Student: The target is a bacterial NUDIX hydrolase: MTPRLAVLAIVAREDQVLLVQRRNPPDAGKWGFPGGKVDFGETVFAAAERELLEETGVTARATQILGTHELILPEFHYFMVGVLCRYETGTPVAADDAMVARWVGLDALETLDLSADVAETARAACQVL

The starting minibinder is: GLSYEEKKKLAVEKSKQYLKDKGIAENIESVEVIFFVEARGLLVLALKVKEKNKPDLYVAFFLTKSGEVIGAQQLPAFARQFIPIIFDDDENQ

Here is the predicted structure of the unmutated complex.
């Protein structure tokens, strides 16, 4: 068993972030950032860009890491990386495991059933732009 | 000994009581098991805990085989966003 890497693709433009509505448990029906596991031979920036495109059809450029966390349990070892991405092109269309993909303004976050602390991350991402 | 399902039920019951006893979550409406494993002589449980009028908590618990909670780790906000990602792909076993 070896450590695994996972990323979030945190895409911000002006006062909006790109969120997806999750299909599967846990948090089925809740909104959060796109993301996935890092493939062998892939940078965390490339993984964030790839997962974003796969899940939403949006092209964005990864620019910096917003945060990291290590989850180390007897059967789980993950290094988890939040990657800030600047929007380039594309209109969000949900694909893969997502039900809906949508731009959400910071002032509209409270209208959605969000996965835990998505709002805090969204605000931080928009402040860095 | 106890079956996998019996161990899981024990772990859930004991973990909920632990949260109440420590004043961490006094009025639990429901819980969802994120994962449950038996590893290195311990029971390891992650719960999503819903309380009335409060944000959900995500807590990982370490228990003895008899159900004594010997450690608990609240998952920080940033890490919680990864739960659907790491469990959707990795733990469909």

Every structure here is a computed model, and every binding outcome is predicted from those models rather than measured.

Which binds more tightly, the starting binder or its F78H, I85T mutant?

Tutor: The starting binder, by a wide predicted margin, so it remains the incumbent. In its second helix, Phe78 rests against target Gly67, Thr68 and Gly82, while Ile85 meets target Leu8, Gly35 and Gly36. The mutant has no reliable pose, but smaller, more polar side chains probably cover these patches poorly.

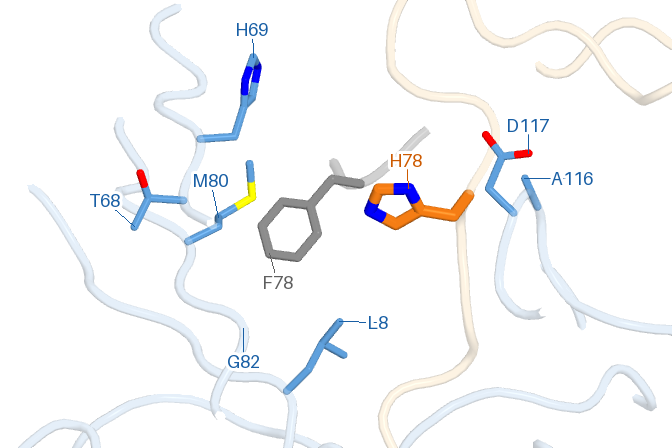
F78H is overlaid on the incumbent's pose, with the old side chain gray, the new one orange and target residues, including Thr68 and Gly82, blue. These views use one predicted model apiece and draw its polar contacts as dashes; a bond that most other predictions lack is treated as absent in the text.

Student: Would A79M with F82D mature affinity?

Tutor: No, predicted affinity erodes badly. In the same helix, binder Ala79 touches target His69, and binder Phe82 nestles among target Ala6, Val7, Leu8, Met80 and Val81. The new contacts are uncertain, though burying a charged aspartate in that hydrophobic pocket is a likely cost.

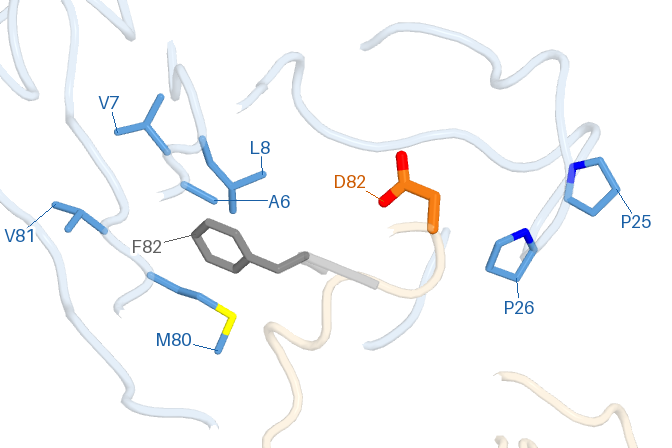
F82D is superimposed on the incumbent's pose near target Ala6, Leu8 and Met80.

Student: Would you expect R80H and I86E to help engagement?

Tutor: No, they should hinder it greatly. On that helix, binder Arg80 forms a salt bridge with target Asp117, and binder Ile86 lies against target Tyr78. Mostly neutral histidine could lose the bridge, and glutamate may suit the ring poorly, but no dependable pose settles it.

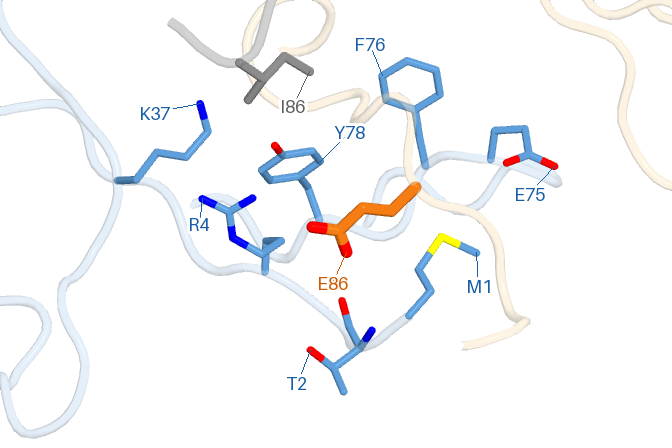
I86E is placed on the incumbent's pose beside target Lys37, Phe76 and Tyr78.

Student: Tighter or looser after F62D and A79G?

Tutor: Much looser, by prediction. Phe62, on the binder's third strand, covers target Leu73 and Pro74, a nonpolar surface ill suited to aspartate. Glycine removes the methyl group facing target His69 and may loosen the binder's helix. Both are inferences, since the mutant's placement is unclear.

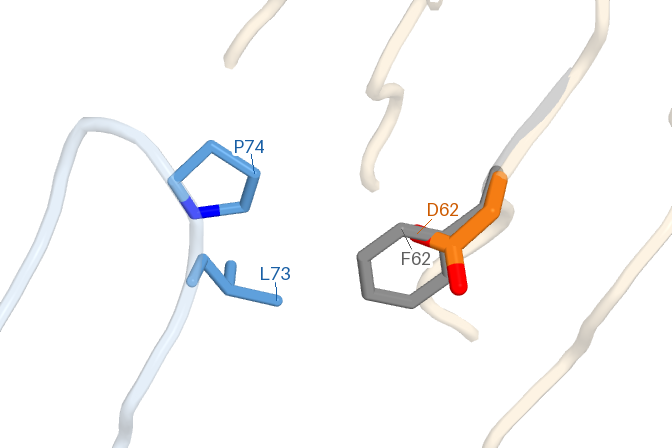
F62D is overlaid on the incumbent's pose next to target Leu73 and Pro74.

Student: Is the effect of A39W plus A79H on affinity positive, negative or null?

Tutor: Strongly negative in the predictions. Binder Ala39, on the first strand, contacts target Glu75, and binder Ala79 contacts target His69. Bulky rings may not fit where these methyl groups sit, although there is no trustworthy pose to show a clash.

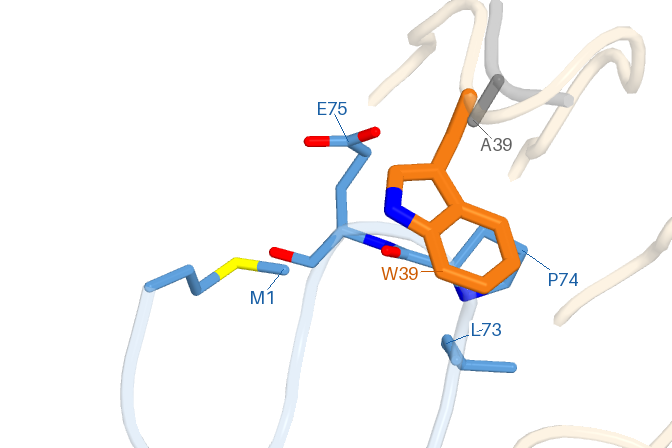
A39W is set on the incumbent's pose near target Pro74 and Glu75.

Student: Is the F82Y, D90L mutant a worse binder than the incumbent?

Tutor: Yes, it is predicted to bind worse. Binder Asp90, late in the second helix, only grazes target Lys37, whereas binder Phe82 occupies the hydrophobic pocket. Tyrosine's hydroxyl might lack a partner there, but the pose is unresolved and either substitution could be responsible.

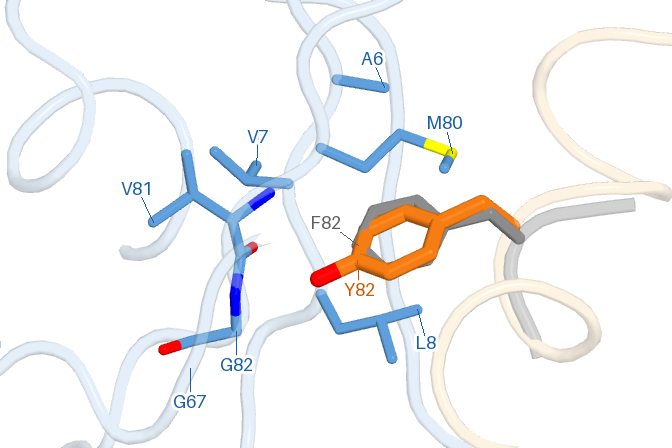
F82Y appears with target Ala6, Leu8, Met80 and Val81.

Student: Compare the A60V, D90I mutant with the incumbent. Which binds more tightly?

Tutor: The mutant is predicted to, and becomes the incumbent. Binder Ile90 lies against target Phe76, and binder Val60, on the third strand, brushes target Leu73 where alanine has no steady contact. Binder Asp88 also gains a salt bridge to target Arg22, and binder Asp89 reaches target Arg4. Added nonpolar contact and charge pairing may both contribute.

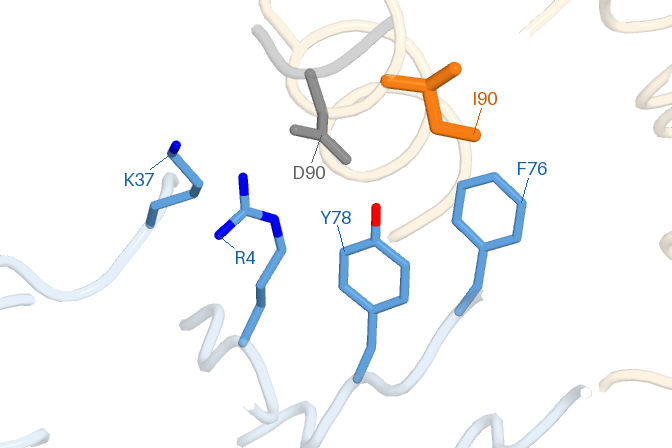
D90I is shown among target Arg4, Lys37, Phe76 and Tyr78.

Student: Would A79R with F82Y count as affinity maturation?

Tutor: No, computed affinity falls steeply. A long, charged arginine replaces the alanine beside target His69, and tyrosine again adds a hydroxyl to the ring in the pocket. No convincing pose emerges. Both F82Y mutants lose, which suggests a preference for phenylalanine without isolating it.

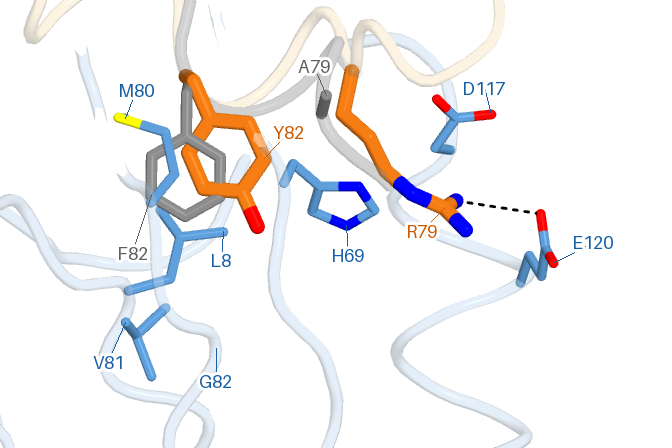
F82Y and A79R are drawn with target Leu8, His69 and Met80.

Student: Should F35L and V60R help the binder engage?

Tutor: No, engagement is expected to suffer severely. Phe35, on the binder's first strand, touches target Pro26, and binder Val60 sits by target Leu73. The new geometry is uncertain, but leucine offers less surface, and arginine may force charge into a nonpolar spot.

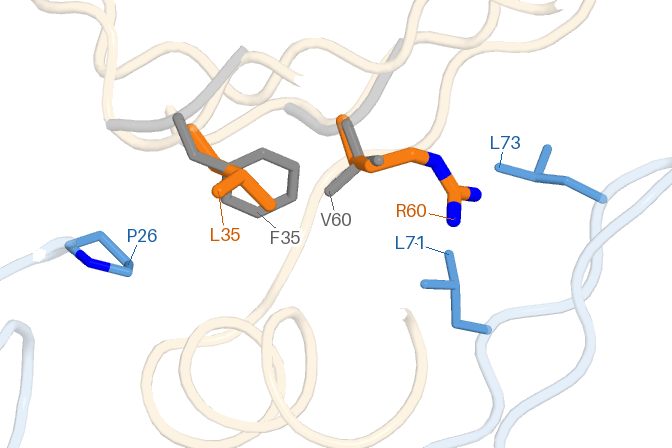
V60R and F35L are overlaid on the incumbent's pose with target Pro26, Leu71 and Leu73.

Student: Do L75V and F78K tighten or loosen binding?

Tutor: They loosen predicted binding greatly. Leu75, in a binder loop, only skims target His69 and Leu71, while binder Phe78 covers the patch around target Gly67. Glycines leave backbone exposed, which a flat ring probably covers better than lysine, though the mutant cannot be placed reliably.

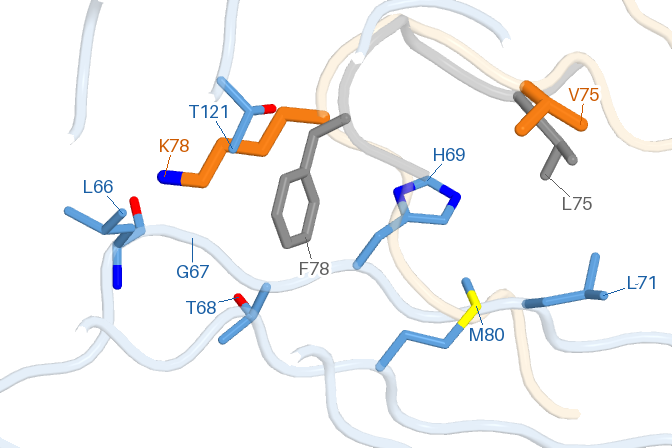
F78K and L75V are superimposed on the incumbent's pose near target Gly67, Thr68 and Leu71.

Student: What effect do L42R and D89R have on affinity?

Tutor: A negative one, as modelled. Binder Asp89 forms salt bridges with target Arg4 and Lys37 and a hydrogen bond with target Tyr78. Arginine trades these for a bridge to target Asp97, apparently a poor exchange. On the binder's second strand, Arg42 also touches target Glu75 less than leucine does.

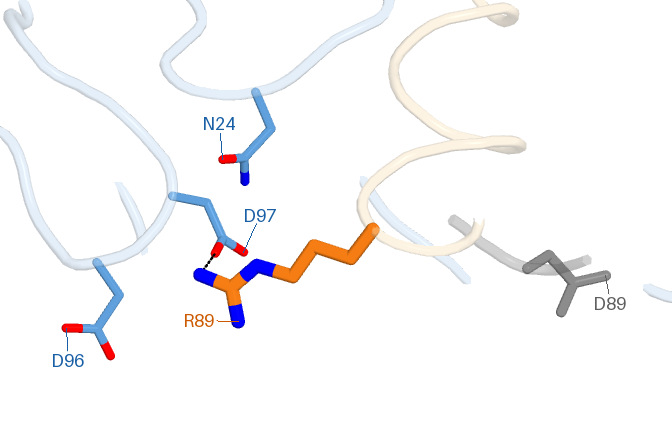
D89R is shown near target Asn24, Asp96 and Asp97, with the incumbent laid onto the mutant's pose.

Student: Is the binder any worse with I70L and A77P?

Tutor: No, it is predicted to bind better, and both substitutions carry forward. The contacts don't explain why. Binder residue 70, on the fourth strand, grazes target Pro74 either way, and binder Pro77 touches target Asp117 less than alanine does. Proline might steady the start of the second helix.

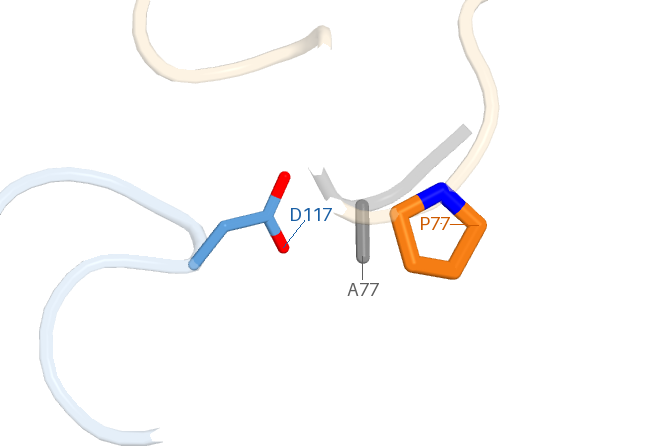
A77P appears beside target Asp117.

Student: Which holds the target more tightly, the A72L, Q81F mutant or the incumbent?

Tutor: The incumbent, by a large computed margin. Binder Gln81 fits against target Leu8, Asp117 and Val118 and hydrogen-bonds to target Thr121. Phenylalanine reaches toward target Gly32 and Phe33 but gives up that bond, so its bulk may be misplaced. Binder residue 72, on the fourth strand, only brushes target Leu73 in either form, yet could share the blame.

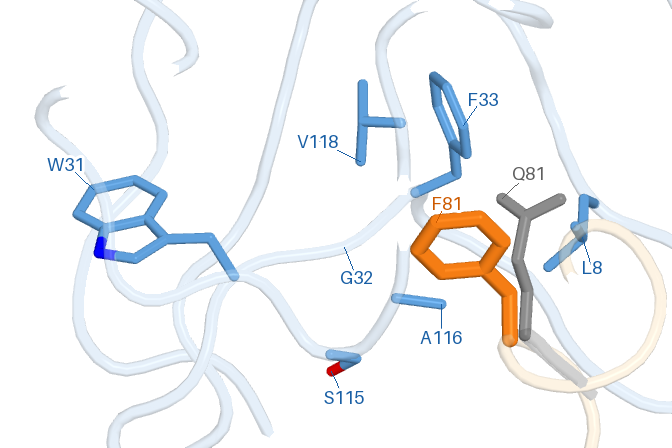
Q81F is drawn with target Leu8, Gly32, Phe33 and Val118.

Student: Would I34K with F62V be an affinity-maturing change?

Tutor: Yes, predicted affinity rises greatly, making this the incumbent. On the binder's first strand, Lys34 exchanges isoleucine's contact with target Pro26 for a salt bridge to target Asp27, despite target Lys30 nearby. Binder Val62 keeps target Pro74 and Phe76 and meets Leu73 instead of Glu75. Unlike the earlier aspartate, valine keeps that site nonpolar. Neither substitution can be credited alone.

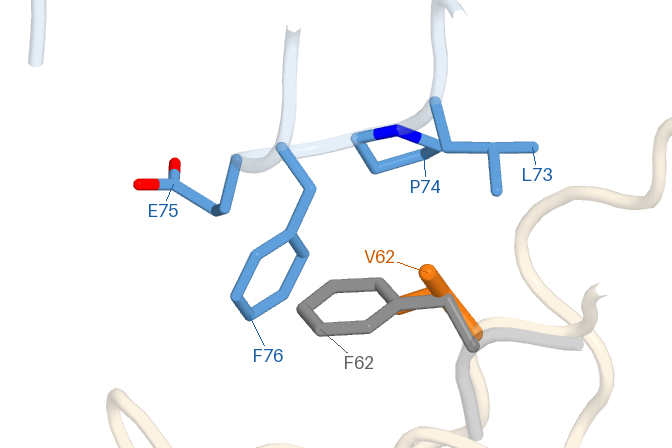
F62V is shown against target Leu73, Pro74, Glu75 and Phe76.

Student: Would you expect R80A and Q81N to aid engagement?

Tutor: No, modelled engagement seems unaffected, so the incumbent stays. Binder Arg80 now contacts target Ala116 without its earlier salt bridge, so alanine may sacrifice little. Binder Asn81 still touches target Leu8 and hydrogen-bonds to the backbone of target Asp117, perhaps replacing the bond to target Thr121.

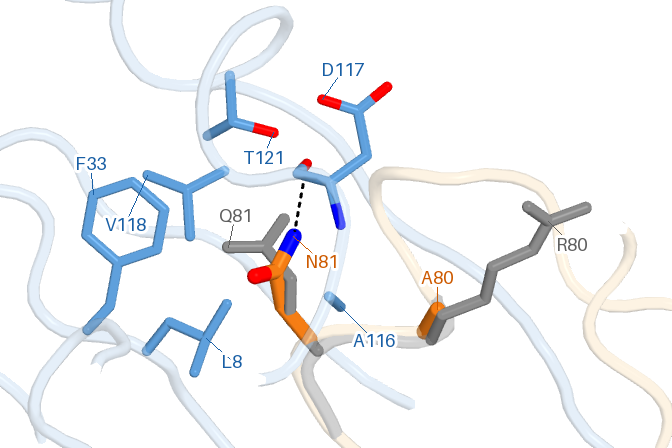
Q81N and R80A appear with target Leu8, Ala116, Asp117 and Thr121.

Student: Tighter or looser with A72L and I85N?

Tutor: Far looser, the predictions say. Binder Asn85 hydrogen-bonds to target Arg22 but abandons isoleucine's contact with target Gly35 and Gly36, and binder Lys34 loses its salt bridge. The new bond probably cannot repay those losses. Binder Leu72 again just skims target Leu73, though both mutants carrying it fare badly.

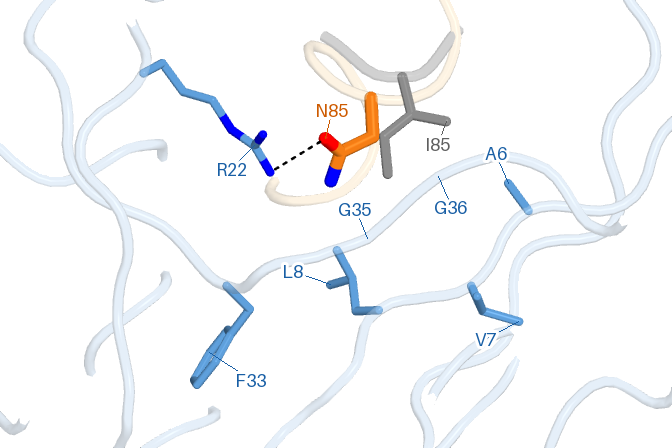
I85N is drawn with target Arg22, Gly35 and Gly36.

Student: Are Q74H and L75Q positive, negative or null for affinity?

Tutor: Sharply negative, as computed. Where the binder's fourth strand becomes a loop, Gln74 and Leu75 lightly touch target His69, and neither replacement keeps a steady contact. Binder Gln73 also loses its hydrogen bond to that histidine, so this segment may help position its neighbours.

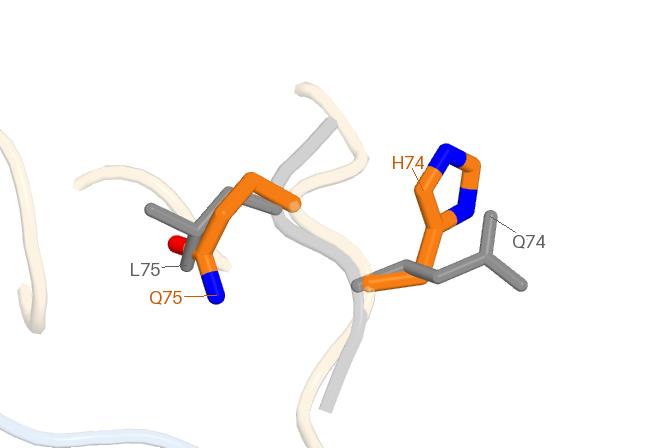
L75Q and Q74H are shown with the incumbent laid onto the mutant's pose.

Student: Which design ranks best overall?

Tutor: The one carrying A60V, D90I, I70L, A77P, I34K and F62V, which is predicted to bind far better than the start: GLSYEEKKKLAVEKSKQYLKDKGIAENIESVEVKFFVEARGLLVLALKVKEKNKPDLYVVFVLTKSGEVLGAQQLPPFARQFIPIIFDDIENQ

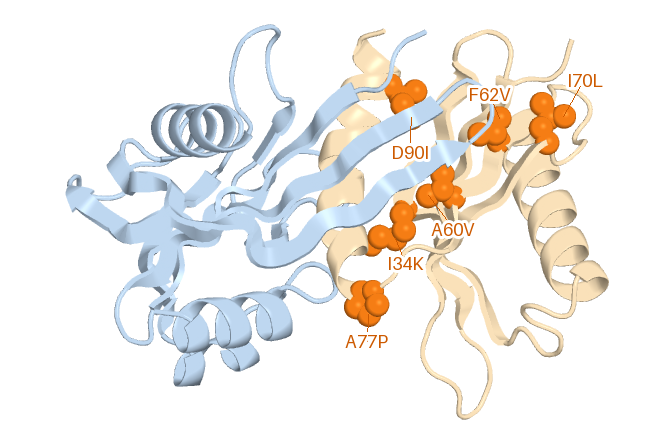
The whole final complex shows the target in pale blue, the binder in pale orange and side chains that differ from the start as orange spheres.

Student: What does this target want from a binder?

Tutor: The predictions favor a hydrophobic face on the binder's second helix: Phe82 in the pocket around target Leu8 and Met80, Phe78 and Ile85 over the target's glycine patches, and Ile86 and Ile90 by target Tyr78. On the binder's sheet, they favor modest nonpolar side chains, Val60 and Val62, against target Leu73.

Around that core, they favor matched polar groups: binder Lys34 with target Asp27, binder Asp88 with target Arg22, binder Asp89 with target Arg4 and Lys37, and a hydrogen-bonding amide at binder position 81. They disfavor charged or polar replacements at the hydrophobic sites, reversing the charge of binder Asp89, and replacing the binder's small Ala79. Because the substitutions come in pairs, each single-position preference remains an inference.